Supplementary Note: Nanobody variants against the sulfur carrier subunit of molybdopterin synthase

The surface covered by the binder is a mixed patch of β-strand, helix and loop on the molybdopterin synthase sulfur carrier subunit from Clostridiales bacterium, a small protein that carries the sulfur used in building the molybdenum cofactor. The binder is a nanobody of 125 residues. Both chains are numbered sequentially from their first residue, so the nanobody numbers follow no antibody scheme.

Target sequence: MVKTGETKVLKVSGPEGGKRLRFLTVTLSLYAGLDRHLSSPARGPLTVEVQQGLRVADVLEDLRVPREEVKVVIVNHRLTGLDHVLADGDRVAVFPTVAGG

Starting nanobody sequence: QVQLVESGGGSVQAGGSLRLSCVASGDTFSLFTMGWFRQAPGKEREGVAALNKVTGSTYYADSVKGRFTVSLDNAKNTVYLQMNSLKPEDTALYYCAASRRPVIVFGLEGLYNYWGQGTQVTVSA

On the target, the patch comprised strand residues Phe23, Thr25 and Leu46 to Gln51, helix residues Asp58, Val59, Asp62 and Leu63, and loop residues including Leu21, Leu38 to Ala42, Leu54 and Arg64. In the starting design, CDR1 supplied Phe32, which rested on target Leu21 and Phe23. CDR2 supplied Val54 to the same two residues, while Asn52 and Tyr59 hydrogen-bonded to target Glu49. CDR3 did most of the work: its backbone paired with target Glu49 and Gln51 and reached Ser39, Arg101 formed a salt bridge with Asp62, and Val103, Val105, Leu108 and Leu111 made apolar contacts. Structures and binding outcomes alike were computed, and nothing here was measured. Each variant was compared with the running best, the strongest predicted design up to that point.

Variant 1. Mutant: S57L + G110N + L111F; predicted classification: strongly affinity-reducing. The running best was retained. Ser57, in CDR2, had only grazed target Glu49; in CDR3, the Gly110 backbone had hydrogen-bonded to Ser39 and Leu111 had rested on Leu63. With all three mutations the model found no reliable placement for the binder. Larger side chains at three sites may have been hard to accommodate, but the individual effects cannot be separated.

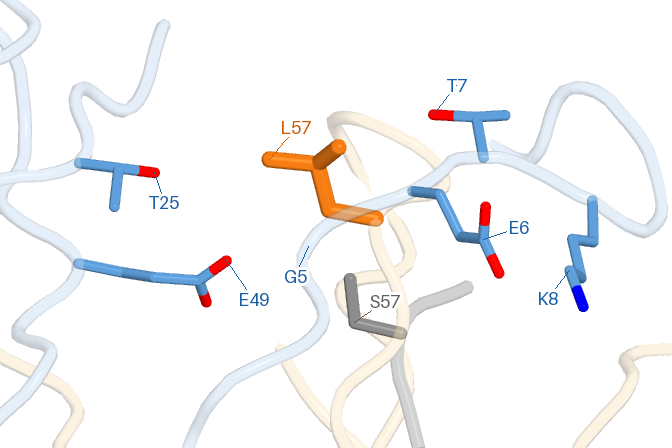
S57L beside target residues including Lys8, Thr25 and Glu49, with the old side chain in gray, the new one in orange and the target's residues in blue. Only one of the repeated predictions is pictured each time, with dashes for its possible hydrogen bonds; some don't hold up in repeat predictions, and the text doesn't count them.

Variant 2. In short, the G107F variant was predicted to bind the target far worse, and it was not carried forward. Gly107 lies in CDR3 and had made only slight contact with target Ser40. No dependable pose emerged once Phe replaced it. As the only mutation, G107F accounts for the result; a large aromatic group probably suited this polar loop poorly.

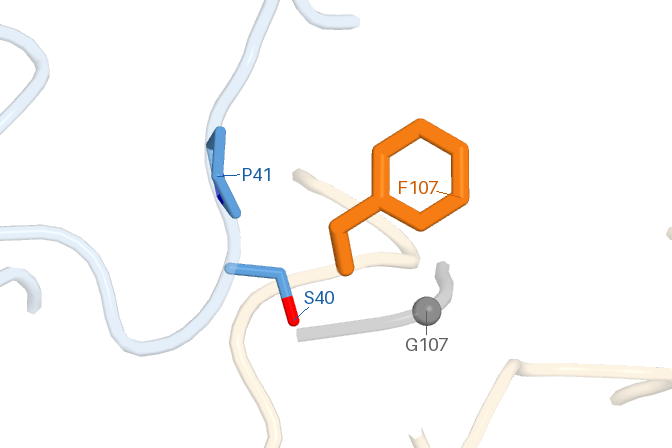
G107F laid onto the earlier design's pose, near target Ser40 and Pro41.

Variant 3. Predicted binding was evaluated for F32Y + Y59W + P102H, which hurt it severely, so the running best stood. Tyr32 kept the contacts of Phe32 with target Leu21 and Phe23. His102 kept the backbone pairing with Gln51 and added a side-chain hydrogen bond to it, but lost contact with Leu54. Trp59 lost the hydrogen bond that Tyr59 had made to Glu49. Elsewhere, Phe106 gained contact with Glu49, Asn52 lost its packing there, and Val105 moved off Leu46. Trp cannot replace the Tyr hydroxyl, a possible contributor, though the three mutations were not isolated.

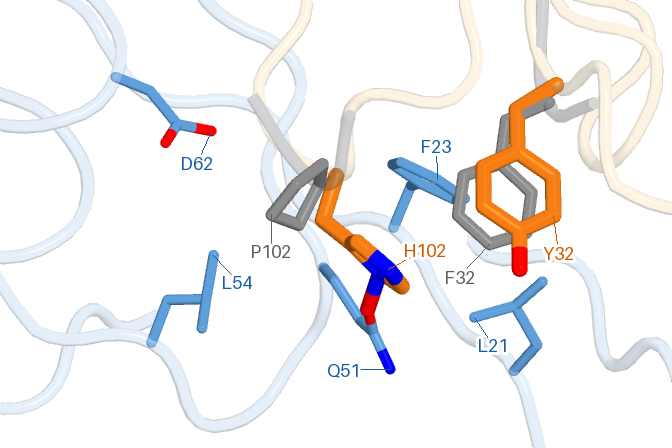
P102H and F32Y, with target Leu21, Phe23, Gln51, Leu54 and Asp62.

Variant 4. Grafting G56F + P102N + I104R onto the running best was predicted to loosen its grip on the target greatly, and the design was left as it was. Gly56, in CDR2, had no lasting target contact. Pro102 and Ile104, in CDR3, had paired through their backbones with Gln51 and Glu49 respectively. None of the three new residues could be placed with confidence. The contacts do not show which mutation was responsible.

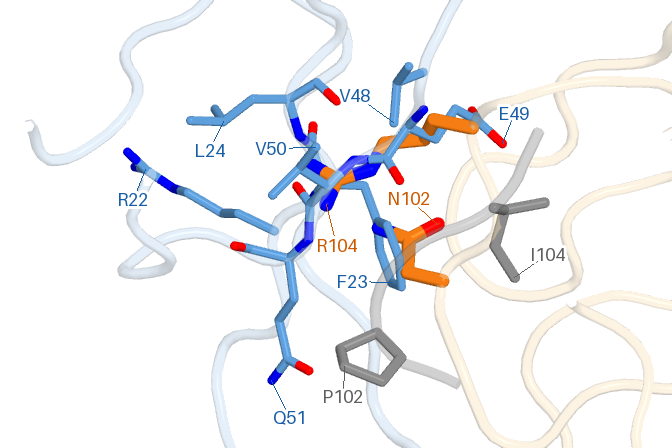
I104R and P102N laid onto the earlier design's pose, with target residues including Phe23, Glu49 and Gln51.

Variant 5. The I104V + E109P + L111E change seemed, by prediction, to hurt binding badly; the running best remained in place. All three positions are in CDR3. Ile104 had paired with the Glu49 backbone, the Glu109 backbone had hydrogen-bonded to Ser39, and Leu111 had lain against Leu63. The modelled complex lost any trustworthy arrangement. Placing an acidic side chain beside apolar Leu63 was plausibly unfavorable, although the other two mutations may have contributed.

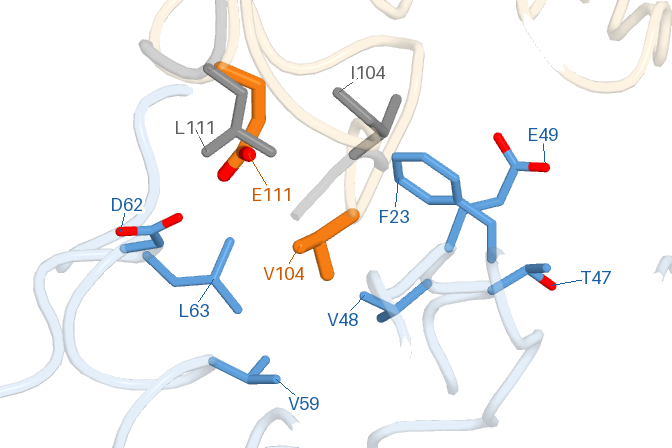
I104V and L111E laid onto the earlier design's pose, with target residues including Glu49, Asp62 and Leu63.

Variant 6. Of the two, the running best and the F29T + V103L variant, the better predicted binder of the target was the running best, by a wide margin. It therefore stayed. Phe29, in CDR1, had made no steady contact with the target, whereas Val103, in CDR3, had packed against Val59 and Asp62. Neither replacement settled into a credible position. The contacts do not say whether the loss of Phe29, the larger residue at 103, or both mattered.

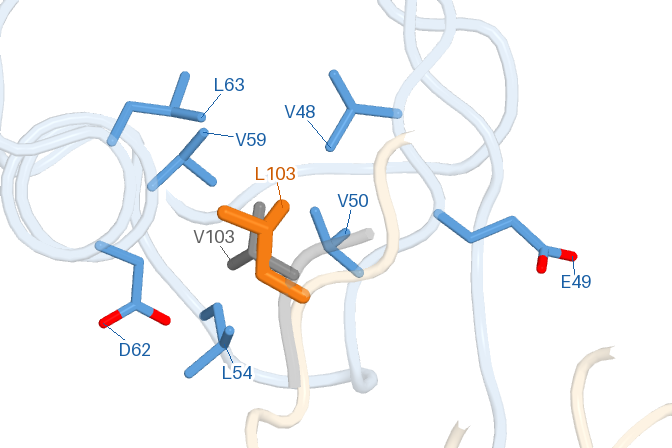
V103L, with target residues including Leu54, Val59, Asp62 and Leu63.

Variant 7. Mutant: F32M + L108I; predicted classification: strongly affinity-reducing. Neither mutation was kept. Met32 still covered target Leu21 and Phe23, as Phe32 had. Ile108 held on to Leu38 but gave up the contact of Leu108 with Ser40, while Ser57 gained a hydrogen bond to Glu49. These small shifts do not explain so large a predicted loss. Replacing an aromatic ring with a flexible chain at position 32 may have contributed.

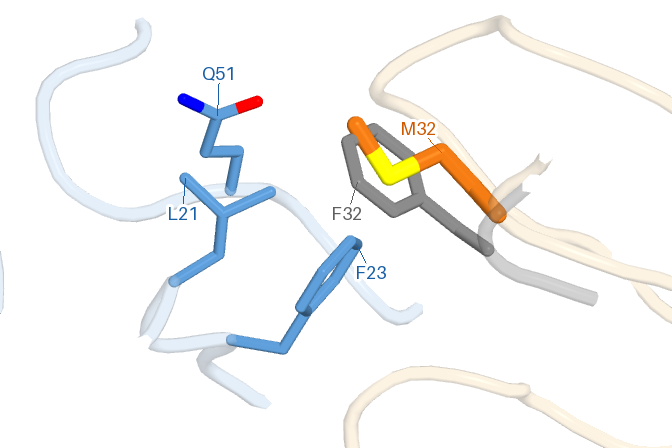
F32M, with target Leu21, Phe23 and Gln51.

Variant 8. Put simply, the V103I + L108I variant was predicted to bind the target worse, and the running best was kept. Ile103 retained the contacts of Val103 with Val59 and Asp62 and added Leu54. Ile108, by contrast, had only light contact with the loop where Leu108 had rested on Leu38 and Ser40. Leu111 gained Asp62. The weaker contact at 108 could have outweighed the gains, but the pair was tested together.

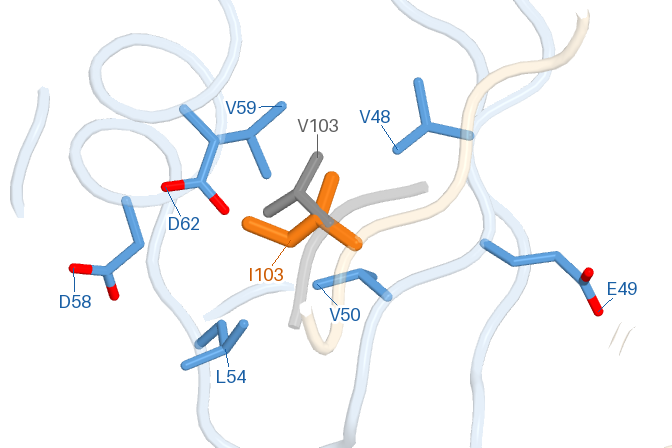
V103I, with target residues including Leu54, Asp58, Val59 and Asp62.

Variant 9. Predicted binding was evaluated for R101F + I104L, which hurt it severely, leaving the running best in force. Arg101 had formed a salt bridge with target Asp62, and Ile104 had paired with the Glu49 backbone. The model could position neither new residue reliably. Phe carries no charge to answer Asp62, a likely part of the loss, though the share due to I104L is unknown.

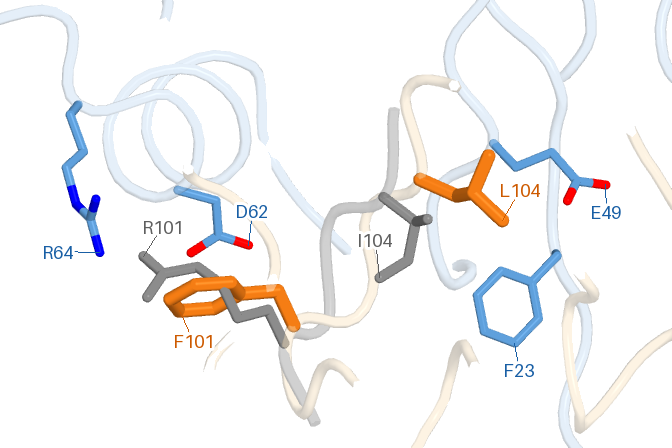
I104L and R101F, with target Phe23, Glu49, Asp62 and Arg64.

Variant 10. Grafting N52D onto the running best was predicted to loosen its grip on the target greatly; the mutation was dropped. Asn52, in CDR2, had hydrogen-bonded to target Glu49 and packed against it. With Asp there, no convincing pose was obtained. This was a single mutation, and the probable reason is charge: Asp sets a second negative group against Glu49, where Asn was neutral.

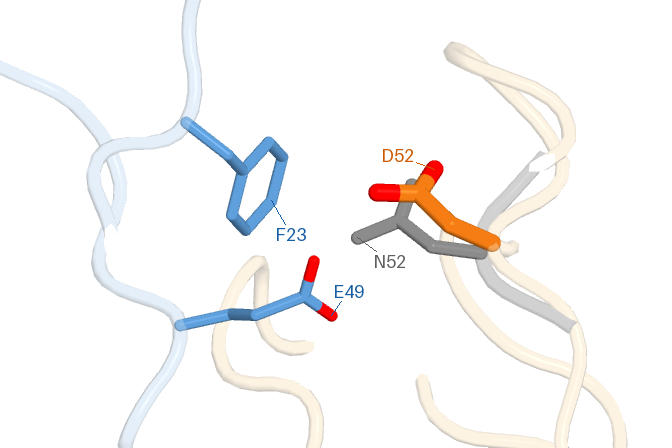
N52D laid onto the earlier design's pose, with target Phe23 and Glu49.

Variant 11. The I104M change seemed, by prediction, to help binding, and Met104 was carried into the running best. The residue sits mid-CDR3, and its backbone pairing with target Glu49 was the same before and after. The only recorded gain lay elsewhere, where Val54 of CDR2 now touched target Leu10. Met is more flexible than Ile and may have fitted more easily, but the contacts explain little of the improvement.

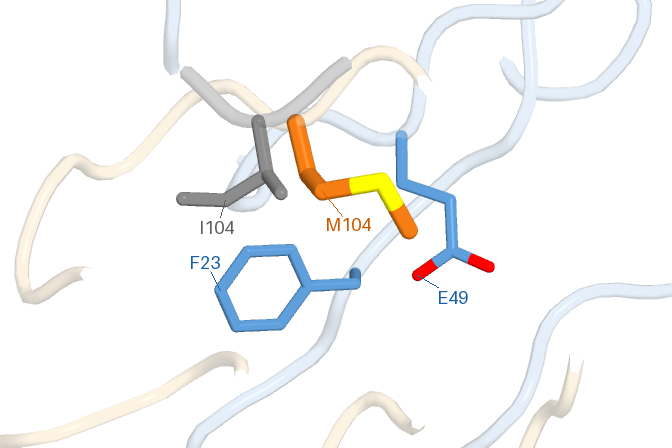
I104M, with target Phe23 and Glu49.

Variant 12. Of the two, the running best and the G56I variant, the better predicted binder of the target was the running best, by a large margin. It went forward unaltered. Position 56, in CDR2, made no lasting target contact with either Gly or Ile, so the contacts do not account for the loss. One possibility is that a bulky branched residue disturbed a loop that relied on the flexibility of Gly.

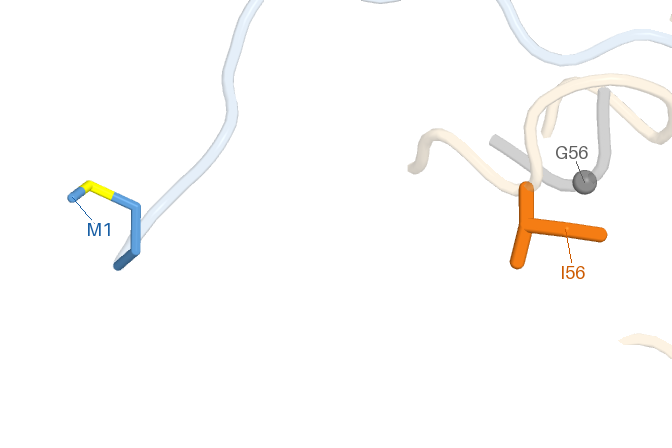
G56I, with target Met1.

Variant 13. Mutant: M104V + L108I; predicted classification: affinity-reducing. The running best kept Met104 and Leu108. Val104 preserved the backbone pairing with target Glu49, and Ile108 contacted Ser40 as well as the Leu38 already touched by Leu108. The listed contacts were therefore no poorer, and they do not explain the decline. The shorter side chain at 104 may have filled its space less well, but the two mutations were not separated.

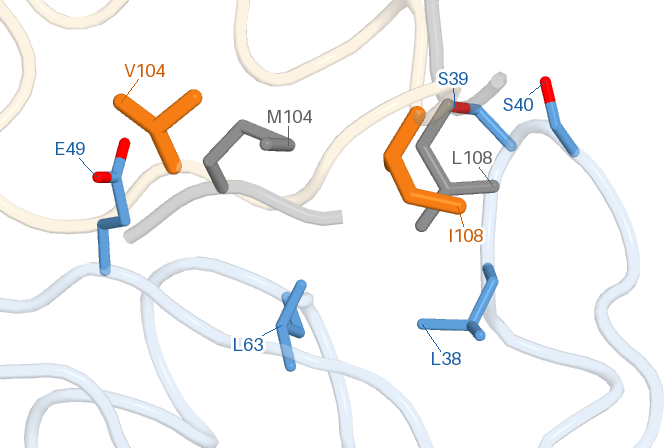
L108I and M104V, with target Leu38, Ser39, Ser40, Glu49 and Leu63.

Variant 14. In brief, the G110R variant was predicted to bind the target worse, so Gly110 stayed. The backbone of Gly110, late in CDR3, had hydrogen-bonded to target Ser39. The Arg110 side chain instead hydrogen-bonded to the backbone of His37 and Leu63 and packed against Leu38 and Arg64. The Glu109 backbone lost its bond to Ser39, and Val54 lost Leu10. Repulsion between Arg110 and the target's own Arg64 probably offset the new contacts.

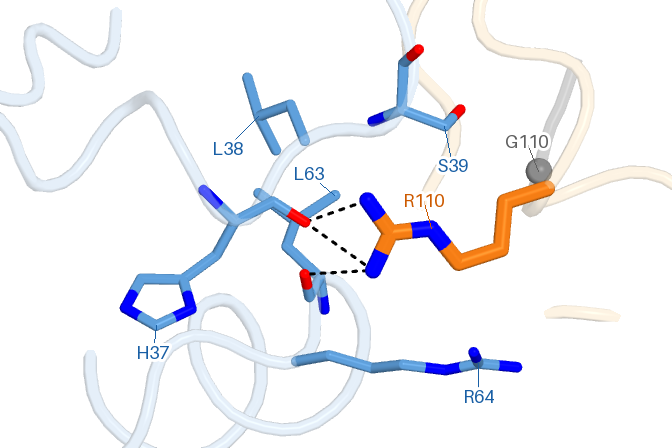
G110R, with target His37, Leu38, Ser39, Leu63 and Arg64.

Variant 15. Predicted binding was evaluated for T55S + P102G, which helped it, and both mutations entered the running best. In CDR2, Thr55 had packed on target Lys8 and Phe23; Ser55 instead hydrogen-bonded to Lys8 through its backbone and to Glu49. In CDR3, Gly102 kept the backbone pairing with Gln51 but lost the packing of Pro102 on Gln51 and Leu54. The new polar contact with charged Glu49 may have helped, though the mutations were made together.

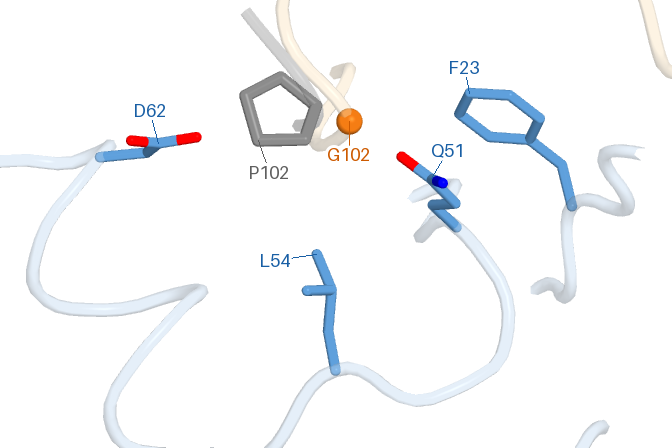
P102G, with target Phe23, Gln51, Leu54 and Asp62.

Variant 16. Grafting V103L onto the running best was predicted to loosen its grip on the target, and Val103 was retained. Val103 had contacted target Val59 and Asp62. Leu103 kept both and added Val48 and Leu63, while Leu111 lost Asp62. More contact thus accompanied weaker predicted binding. The larger side chain may have crowded its neighbors, but the contacts alone do not settle the point.

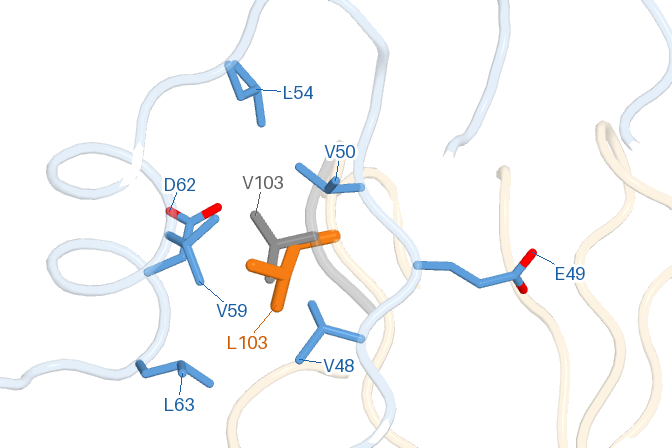
V103L, with target residues including Val48, Val59, Asp62 and Leu63.

Variant 17. The Y59S change seemed, by prediction, to do nothing to binding overall, and Tyr59 was kept. Tyr59, at the end of CDR2, had hydrogen-bonded to target Glu49 and packed on it; Ser59 merely skimmed Val2. Asn52 and Ser55 also lost their contacts with Glu49. Why so many losses carried no predicted cost is not evident from the contacts.

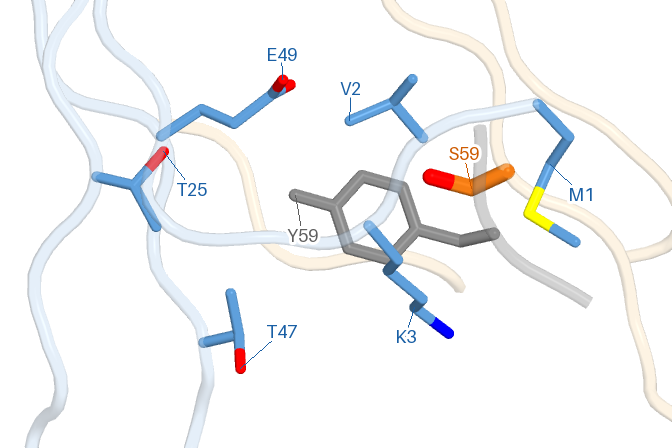
Y59S, with target residues including Val2, Thr25, Thr47 and Glu49.

Variant 18. Of the two, the running best and the G107H + L108I + G110S variant, the better predicted binder of the target was the variant, which became the running best. Gly107 had only brushed Ser40; His107 hydrogen-bonded to it through its backbone and to the backbone of Pro41 through its side chain. Ile108 kept the contacts of Leu108 with Leu38 and Ser40. Ser110 retained the backbone bond to Ser39 and added one from its side chain. Arg101 was also no longer close to the like-charged Arg64. Small polar groups probably suited this loop, but no single mutation can be credited.

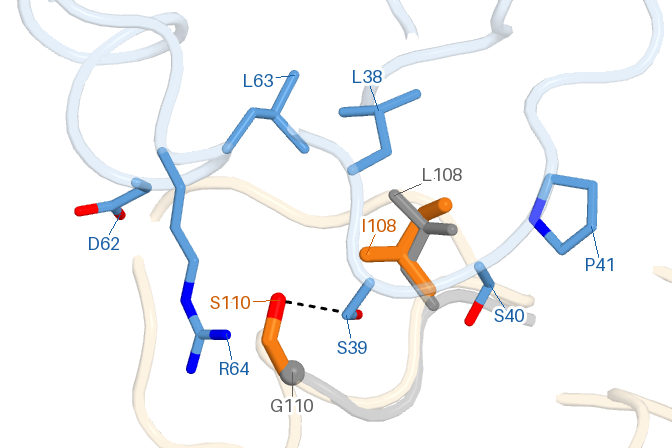
L108I and G110S, with target residues including Leu38, Ser39, Ser40 and Arg64.

Variant 19. Mutant: V105G + E109S; predicted classification: strongly affinity-reducing. The running best was left intact. Val105, in CDR3, had packed against target Leu46 and Val48, and the Glu109 backbone had hydrogen-bonded to Ser40. Afterwards the model gave no firm position for either residue. Gly has no side chain with which to cover the apolar strand residues, a likely contributor, though E109S was not tested apart.

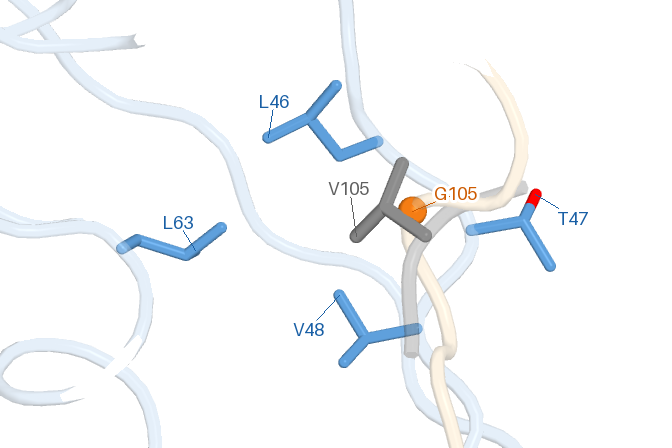
V105G laid onto the earlier design's pose, with target Leu46, Thr47, Val48 and Leu63.

The overall best was the design reached with Variant 18. It differed from the start by T55S, P102G, I104M, G107H, L108I and G110S, and was predicted to bind far better than the starting nanobody. Its modelled interface was confident, and Ser57 now joined Asn52, Ser55 and Tyr59 in hydrogen bonding to target Glu49.

Final nanobody sequence: QVQLVESGGGSVQAGGSLRLSCVASGDTFSLFTMGWFRQAPGKEREGVAALNKVSGSTYYADSVKGRFTVSLDNAKNTVYLQMNSLKPEDTALYYCAASRRGVMVFHIESLYNYWGQGTQVTVSA

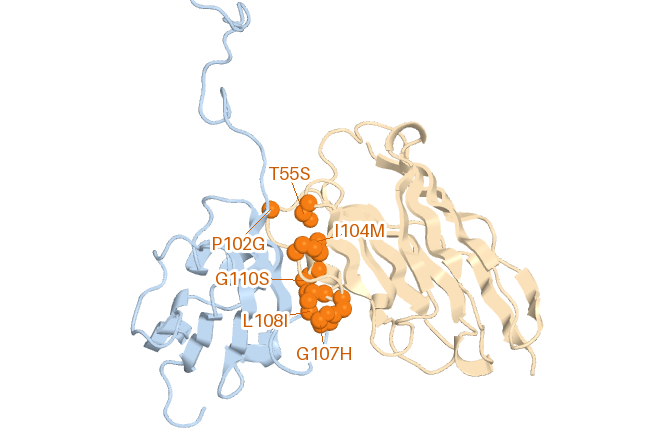
The whole final complex, with the target in pale blue, the binder in pale orange and the side chains that differ from the start as orange spheres.

What this target wanted from a binder, as far as the predictions show, was a CDR3 whose backbone pairs with strand residues Glu49 and Gln51, flanked by side chains matched to their surroundings. Position 104 favored Met over Ile; Val, Leu and Arg were tried only in combinations that fared worse. Position 103 favored Val, since Leu alone was worse and Ile was worse alongside L108I. Apolar residues at 105 and 111 suited Leu46, Val48 and Leu63, and Phe32 suited Leu21 and Phe23, although their replacements were never tested alone.

Around Glu49, the predictions favored neutral polar groups such as Asn52 and Ser55, and they argued clearly against Asp at 52. Tyr59 appeared dispensable when changed to Ser. Arg101 matched Asp62, but its loss was tested only together with I104L. Near Ser39 to Pro41, small or polar side chains such as His107 and Ser110 were favored as a group, while Phe107 and Arg110 each did harm alone. Ile108 succeeded only in that group and sat in three weaker combinations, so its own value remains open. Gly102 was favored together with Ser55. Gly56 was best left alone, even though it touched nothing. Above all, the predictions warned against counting contacts: Leu103 gained them and lost predicted affinity, whereas Ser59 gave them up at no predicted cost.